# Side-chain replacements in a nanobody against Peptidase E

The target is Peptidase E from the Bacteroidota/Chlorobiota group, possibly a single domain of it.

Target sequence: MINILTIISFLFAHKFYVSVSYIEYDNERKAIEVQKKIFFDDLEFVIKEKHNLSSFDILKSEKDTVDKYIESYLYENILFDIDGIKRKINYLGHEHLNGTINCYFEVLEVDKFENFLIKDTSLFSAFDSQENLIYLEMDNNLYTIRLKYPKTSEEIRLKH

Starting nanobody, numbered sequentially like the target: QVKLEESGGGLVQAGGSLRLSCAASGSISSNMATGWFRQAPGKEREFVADIFWNGRYDYYADSVKGRFTIYRDNYKNTVYLQMNSLKPEDTAVYYCNARDLATRTRYWGQGTQVTVSS

This is the structural model for those sequences.
């Protein structure tokens, strides 16, 4: 019979695989501004696997080098479609806070829109239980999107 | 906490130039963007330009591209807006703004008047 300490140890070995994106429309700048939070070790893992790196420390490596890897990773895994038009993201930078890498990027030249589609496949290739949570704020309304493989995208119609 | 102080506004003839300054103090970080908005009488406030303290980008509204240049001096914690080929339509109160990407907080200066006479 498995004892209770063995059961507790097994339960604590399982990790939550989640990312959180906060997205805000800046009407005055006509920009969509994104803060995406990813566990530092999860992001480090996928970057190392993608580039076959033997030595990479996302917390201690040169900041510009880390930024280049993060920018490439986000570009490959995130797509925005605004009113049927696919948009490029502009990577701004990152920082490490409280066990997460906070990634900052935006979409420029965005007029007011009615339909927002986001595709986010971040970390799906590495973790079967990964969930990408997305909170969109526009005009004091909050919209919530939850992506988990095989669901890689969602489109919402905005209230005005 | 970030405090912003604008200077450099004034009266100038059309075709002339002005340089606005925005001095920032307090908790400045590399993940902040600082720039300018303007508001003409009877109009909504509009974006002009901004620049990142980490040097990764600058961005301009279409109405000022080619005439205005934004740049920073990180030693002085100051952002400048060089305004060339000024038009009467550029007449407005110019506000410095900083946005902190980590906290999603925005800071505003008091504004400086720019008046372009024909």
């Amino acid at each position: 019979m498995i004892n209770i300490l063995t059961i507790i140890s097994f339960l604590f070995a399982h990790k939550f695989y989640v990312s959180v994106s906060y997205i805000e429309y800046d009407n005055e700048r006509k920009a969509i501004e994104v803060q995406k939070k990813i566990f530092f070790d999860d992001l480090e893992f996928v970057i190392k696997e993608k580039h076959n790196l033997s030595s990479f420390d996302i917390l201690k490596s040169e900041k510009d080098t880390v930024d280049k890897y993060i920018e490439s990773y986000l570009y490959e895994n995130i797509l925005f479609d605004i009113d049927g038009i696919k948009r490029k993201i502009n990577y701004l930078g990152h920082e490490h806070l409280n066990g997460t890498i906070n990634c900052y990027f935006e979409v420029l030249e965005v007029d007011k829109f009615e339909n927002f589609l986001i595709k986010d496949t971040s970390l799906f290739s590495a973790f079967d239980s990964q969930e990408n949570l997305i909170y969109l704020e526009m005009d004091n309304n909050l919209y919530t999107i939850r992506l988990k493989y095989p669901k890689t995208s969602e489109e919402i119609r905005l209230k005005h | 906490q970030v405090k912003l102080e604008e200077s450099g506004g004034g009266l100038v003839q059309a075709g002339g130039s002005l340089r606005l300054s925005c001095a920032a103090s307090g908790s400045i970080s590399s993940n902040m963007a600082t720039g300018w908005f303007r508001q003409a009488p009877g109009k909504e406030r509009e974006f002009v330009a901004d620049i990142f303290w980490n040097g990764r980008y600058d961005y301009y509204a279409d109405s000022v591209k080619g005439r205005f240049t934004i740049y920073r001096d990180n030693y002085k914690n100051t952002v400048y807006l060089q305004m060339n080929s000024l038009k009467p339509e550029d007449t407005a109160v110019y506000y410095c703004n900083a946005r902190d990407l980590a906290t999603r907080t925005r800071y505003w200066g008091q504004g400086t008047q720019v008046t372009v006479s024909s």

Nothing here is measured in an assay; all structures and effects on binding are a model's predictions.

## The CDR3 loop

The first variant combines p.Arg99His and p.Ala102Leu. In the starting design, the initial incumbent, binder Arg99 forms salt bridges with target Glu33 and Glu106 while lying against the like-charged Arg29, and the binder's Ala102 backbone hydrogen-bonds to target Gln35. Computed binding goes down sharply. His99 merely rests against Glu33, while Leu102 keeps the backbone bond and reaches target Leu97. The nanobody also shifts, and the loss cannot be assigned to either replacement alone.

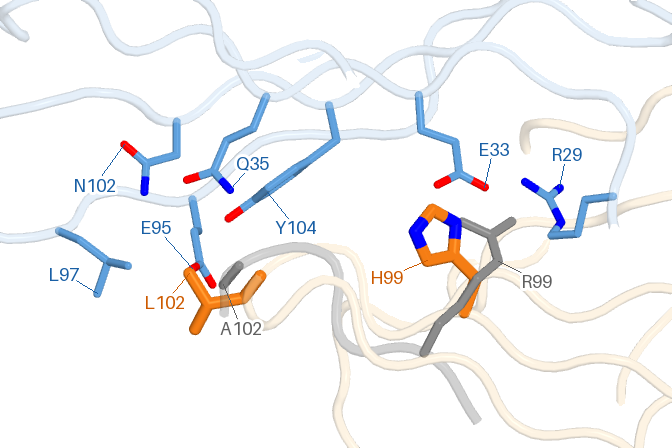
Replacements p.Arg99His and p.Ala102Leu, with old side chains in gray, new ones in orange, and target residues including Arg29, Glu33, Gln35 and Leu97 in blue. Throughout, dashed lines are the polar contacts of just the one model drawn; the description keeps to bonds found in a majority of the models.

Further along the loop, p.Arg104Phe replaces an arginine that touches target Tyr22. It is predicted to weaken binding. The ring meets target Tyr22, Glu24 and Glu33, and binder Asn54 loses its hydrogen bond to the target's Leu92 backbone. An uncharged ring probably suits these acidic neighbors less well than arginine does.

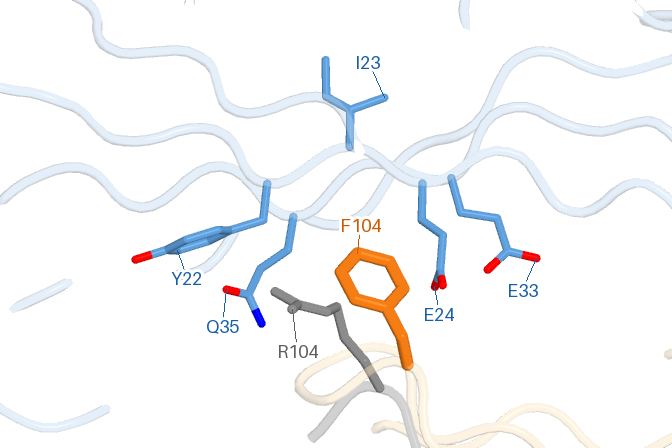
Replacement p.Arg104Phe beside target Tyr22, Glu24 and Glu33.

## The CDR2 and CDR1 loops

In CDR2, p.Gly55Arg adds a side chain at a position with no stable target contact. Predicted affinity is essentially unchanged. Arg55 pairs with target Glu71 and leans on Tyr91, but the cost of ordering and desolvating a flexible side chain may cancel the benefit.

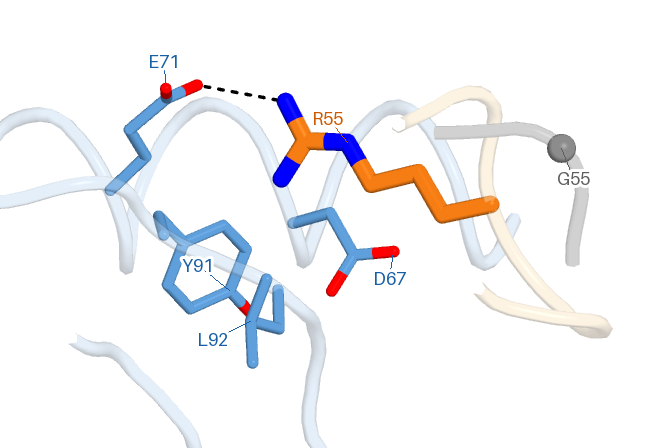
Replacement p.Gly55Arg with target Asp67, Glu71, Tyr91 and Leu92.

The replacement p.Tyr57Trp enlarges a ring that sits against target Leu92. It is predicted to be harmless, though no help. Tryptophan keeps that contact and apparently does the same job in this pose, while binder Arg56 parts from target Tyr91.

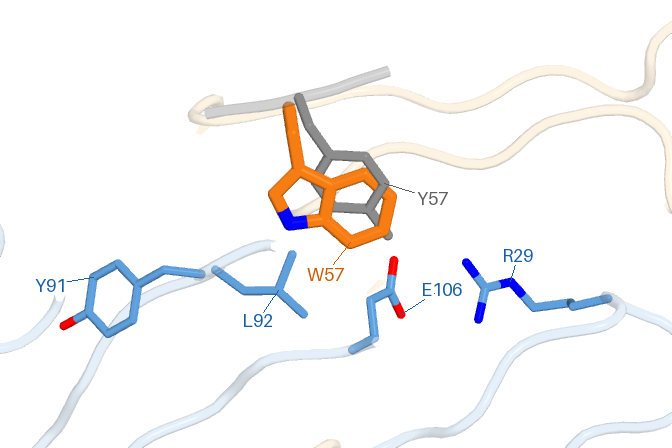
Replacement p.Tyr57Trp near target Tyr91, Leu92 and Glu106.

In CDR1, p.Asn31Thr alters a residue that hydrogen-bonds to target Glu95 and touches Tyr104. Computed binding stays about level. Threonine touches both without the hydrogen bond. Elsewhere, binder Arg56 gains a salt bridge to target Asp67 and binder Asn54 loses its bond to target Leu92, so the changes may balance.

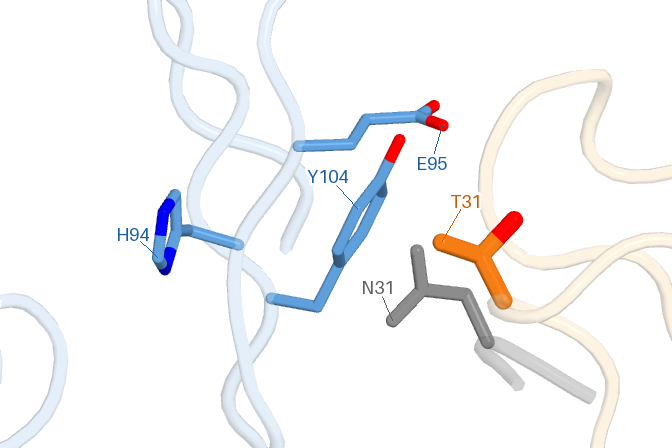
Replacement p.Asn31Thr with target His94, Glu95 and Tyr104.

Next to it, p.Ser30Trp replaces a serine that only grazes target Lys63. The variant is neither superior nor inferior by the score. Tryptophan finds no lasting partner, which suggests that its bulk lies outside the interface.

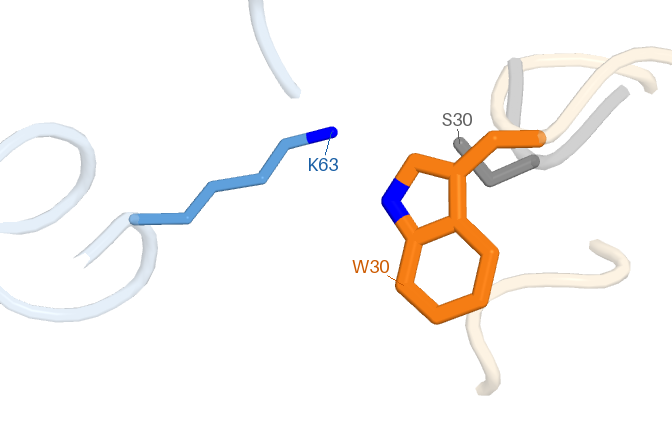
Replacement p.Ser30Trp and target Lys63.

## The charged patch around target Arg29 and Glu33

Still on the starting design, p.Arg106Tyr replaces a CDR3 arginine that forms salt bridges with target Asp26 and Glu33. Predicted affinity hardly moves. Tyrosine hydrogen-bonds to target Glu24, and the nanobody shifts: its framework gives up contacts with target Glu28 and Arg29, and its Phe47 settles on target Leu108 and Glu109. The new contacts may compensate for the lost bridges.

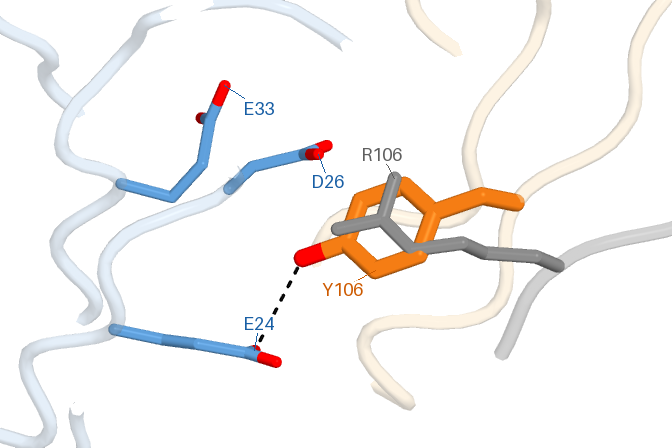
Replacement p.Arg106Tyr among target Glu24, Asp26 and Glu33.

Another variant pairs p.Thr34Ile with p.Arg99Thr. Binder Thr34, in CDR1, has no regular target contact, whereas Arg99 bridges target Glu33 and Glu106 and crowds Arg29. Computed binding goes up greatly, and this variant becomes the incumbent, carrying both replacements forward.

Ile34 likewise has no regular contact, and Thr99 lies against Arg29 without a competing charge. The pose shifts, bringing binder Glu44 to target Lys30 and binder Phe47 to target Leu108 and Glu109. Relief of repulsion is a plausible contributor, as is an internal effect of Ile34, but neither is isolated. The His99 variant also loses the arginine and shifts similarly, so those two events alone are insufficient.

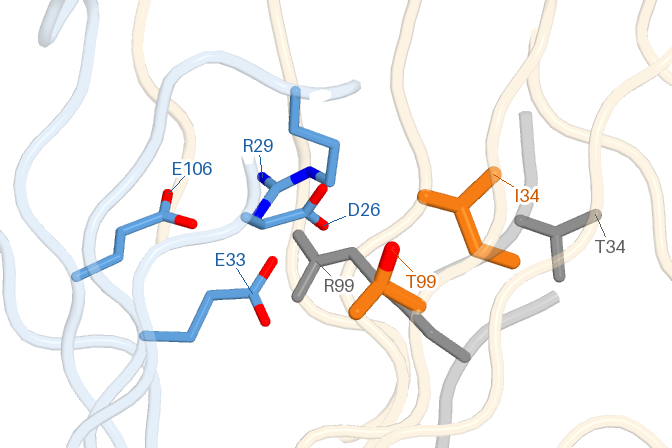
Replacements p.Arg99Thr and p.Thr34Ile with target Asp26, Arg29, Glu33 and Glu106.

On this new incumbent, p.Asp50Asn neutralizes a CDR2 aspartate that pairs with target Arg29 but lies close to the acidic Glu106. Predicted affinity decreases steeply. Asn50 hydrogen-bonds to Glu106, the salt bridge is gone, and binder Asn54 and Arg56 release target Lys63 and Asp64, respectively. The attraction to Arg29 seems to outweigh any repulsion from Glu106 and may help position the whole loop.

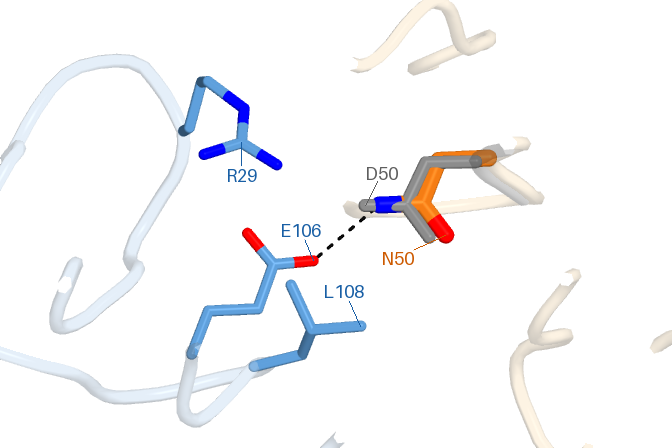
Replacement p.Asp50Asn beside target Arg29, Glu106 and Leu108.

## The surface around target Tyr91 and Leu92

The replacement p.Tyr57His changes a CDR2 tyrosine that now spans a target helix and strand, touching Asp67, Glu71, Tyr91 and Leu92 and hydrogen-bonding to Glu71. It is predicted to be very harmful. No reliable pose emerges, so new contacts cannot be read. The smaller histidine may be unable to reach both elements.

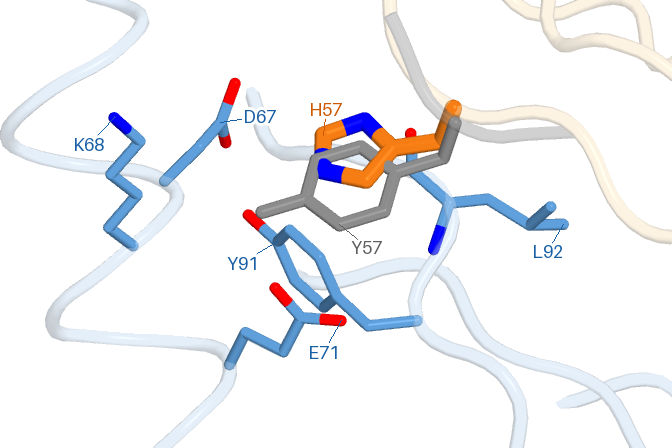
Replacement p.Tyr57His with target Asp67, Glu71, Tyr91 and Leu92.

The next variant joins p.Tyr59Arg to p.Thr99Val. Binder Tyr59, also in CDR2, lies across target Asn90, Tyr91, Leu92 and Leu108 and hydrogen-bonds to the Tyr91 backbone; binder Thr99 touches target Arg29. By the score, the pair is far inferior. The model cannot place this nanobody with confidence. Arginine may be a poor substitute for a ring on this partly hydrophobic surface, although valine could share the blame.

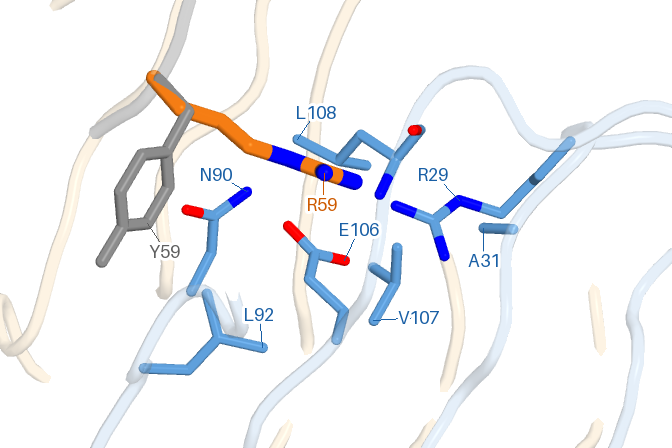
Replacement p.Tyr59Arg, overlaid on the incumbent's pose, with target Asn90, Leu92 and Leu108.

Alone, p.Tyr59Pro removes the same ring from the target's Asn90–Leu92 strand. Computed binding drops a long way, again without a dependable pose. Proline lacks both the aromatic surface and the hydroxyl, and it may also distort the binder's backbone.

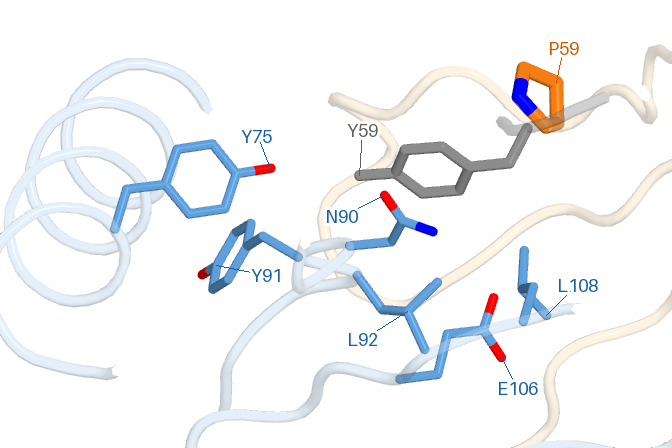
Replacement p.Tyr59Pro, overlaid on the incumbent's pose, with target Asn90, Tyr91 and Leu92.

Together, p.Tyr59Phe and p.Thr99Ser trim a hydroxyl from the residue bonded to target Tyr91 and a methyl from the one touching target Arg29. They are predicted to weaken binding severely, and the pose becomes uncertain. Because the ring survives, the result hints that the tyrosine's hydrogen bond matters, but the effect of serine cannot be separated.

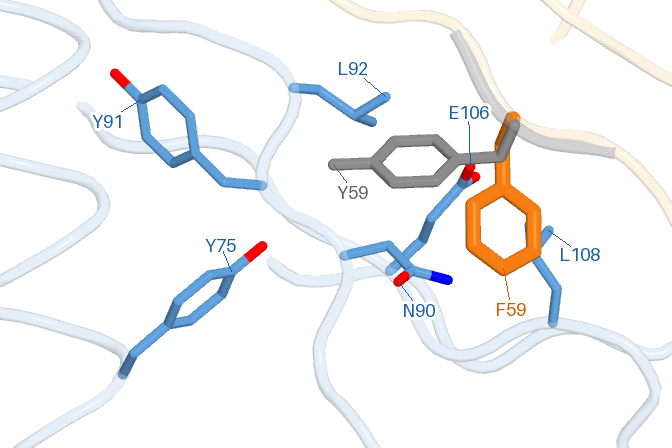
Replacement p.Tyr59Phe, overlaid on the incumbent's pose, with target Tyr91, Leu92 and Leu108.

With p.Tyr57Phe and p.Tyr59Ser, both tyrosines change at once, the first bonded to target Glu71 and the second to the target's Tyr91 backbone. A large decrease in predicted affinity follows. The nanobody adopts a different pose, with Phe57 on target Tyr135 and Leu142, and Ser59 against target Thr144 and hydrogen-bonded to Arg146. These contacts probably reflect loss of the original anchorage more than a useful second site.

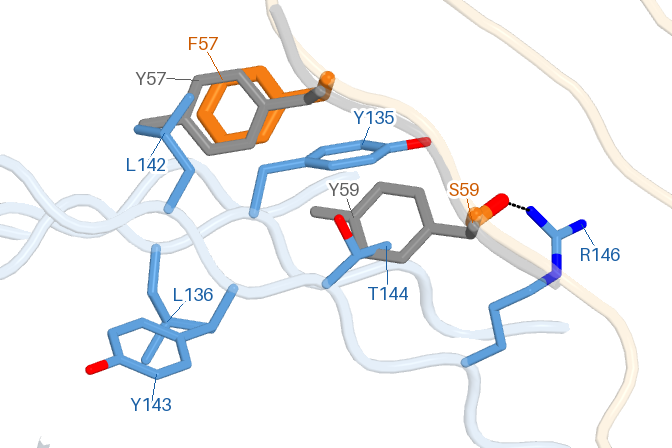
Replacements p.Tyr57Phe and p.Tyr59Ser, with the incumbent overlaid on the new pose, near target Tyr135, Leu142, Thr144 and Arg146.

The single replacement p.Tyr59Asn puts a short amide in place of the ring covering target Tyr91, Leu92 and Leu108. This variant is much inferior by the score. It too relocates, with Asn59 meeting target Thr144 and Arg146. Hydrogen-bonding capacity without tyrosine's reach and surface appears inadequate.

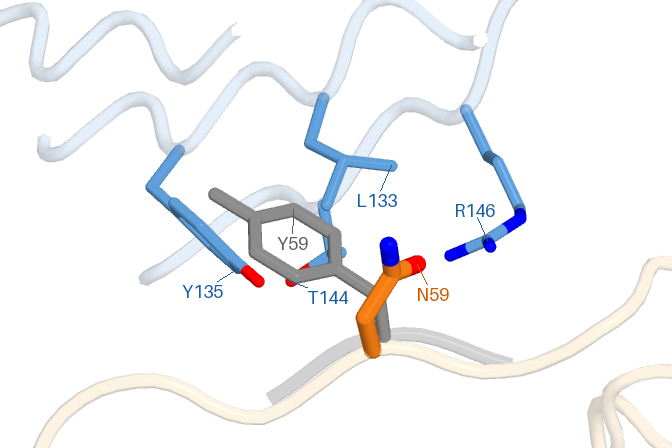
Replacement p.Tyr59Asn, with the incumbent overlaid on the new pose, near target Thr144 and Arg146.

## Loop contacts with the charged patch and the target helix

In CDR3, p.Thr99Ile enlarges the residue next to target Arg29. Computed binding goes down. Isoleucine contacts target Glu33 instead, binder Leu101 loses touch with that glutamate, and binder Asn97 gains a hydrogen bond to Arg29. These charged surroundings seem to prefer a small polar side chain to a larger hydrophobic one.

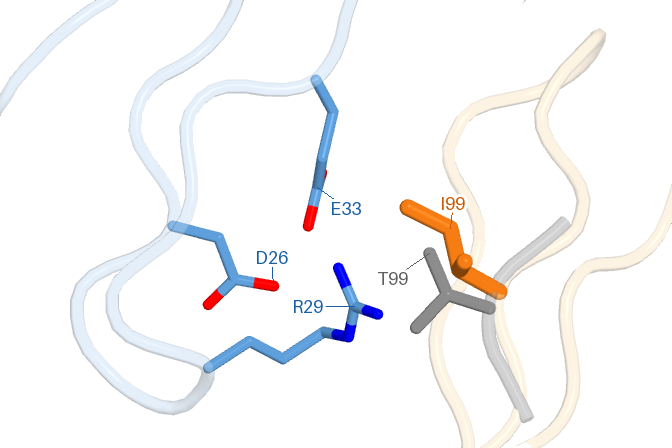
Replacement p.Thr99Ile among target Asp26, Arg29 and Glu33.

In CDR2, p.Asn54Ser shortens a residue whose backbone hydrogen-bonds to target Lys63. It is predicted to be helpful, and the variant becomes the incumbent. Serine keeps the same bond, so the contacts do not explain the gain; it may simply suit the loop's conformation better.

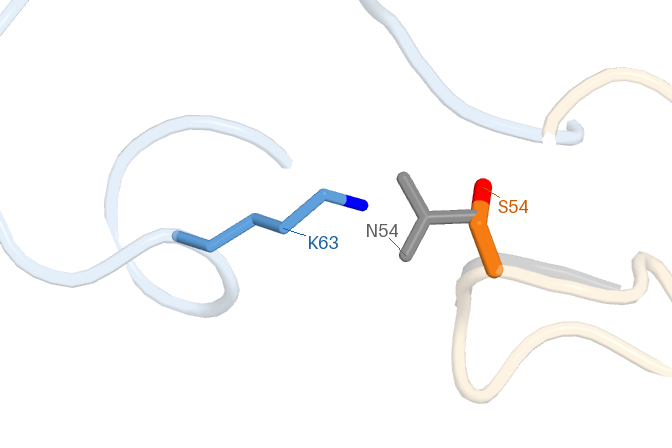
Replacement p.Asn54Ser and target Lys63.

With Ser54 retained, p.Tyr57Trp is combined with p.Arg106Gly. Binder Tyr57 contacts target Asp67, Glu71, Tyr91 and Leu92, while binder Arg106 forms salt bridges with target Glu24, Asp26 and Glu33. Predicted affinity decreases greatly, and no trustworthy pose remains. Glycine cannot form those bridges, and tryptophan may not reproduce the hydrogen bond to Glu71; either could be responsible. Both positions tolerate a replacement in the starting design, but tolerance need not carry over to a shifted pose.

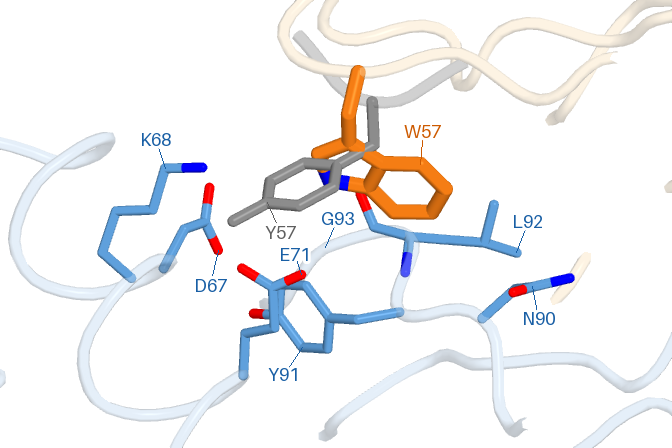
Replacement p.Tyr57Trp, overlaid on the incumbent's pose, with target Asp67, Glu71, Tyr91 and Leu92.

## The interface as a whole

The best design carries p.Thr34Ile, p.Asn54Ser and p.Arg99Thr. Its computed binding is far above that of the starting nanobody, and its interface is predicted with confidence.

Final sequence: QVKLEESGGGLVQAGGSLRLSCAASGSISSNMAIGWFRQAPGKEREFVADIFWSGRYDYYADSVKGRFTIYRDNYKNTVYLQMNSLKPEDTAVYYCNATDLATRTRYWGQGTQVTVSS

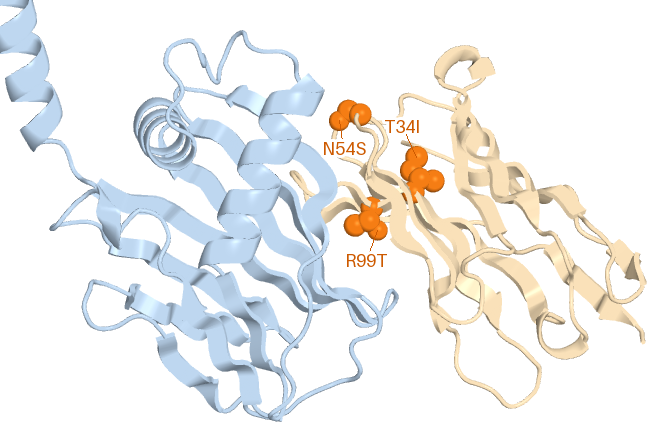
The final complex, with the target in pale blue, the binder in pale orange, and side chains that differ from the start as orange spheres.

The predictions favor a binder anchored by tyrosines at positions 57 and 59, which cover target Tyr91 and Leu92 and hydrogen-bond to Glu71 and the Tyr91 backbone, respectively. Near target Arg29 they favor an aspartate at binder position 50 and a small polar threonine at 99, whose gain over arginine is seen only alongside Ile34. Arginines at binder positions 104 and 106 complement the acidic patch of target Glu24, Asp26, Glu33 and Glu137, and serine is preferred to asparagine at 54. Binder Phe47, Phe52 and Leu101 add modelled hydrophobic contact around target Leu108, Leu92 and Tyr104, although no variant tests them.

The replacements tried at binder positions 30, 31 and 55 bring no predicted gain in the starting design, and phenylalanine at 104 is unfavorable there. In the final pose, the predictions argue against replacing either tyrosine, neutralizing Asp50, or placing a larger hydrophobic side chain at 99.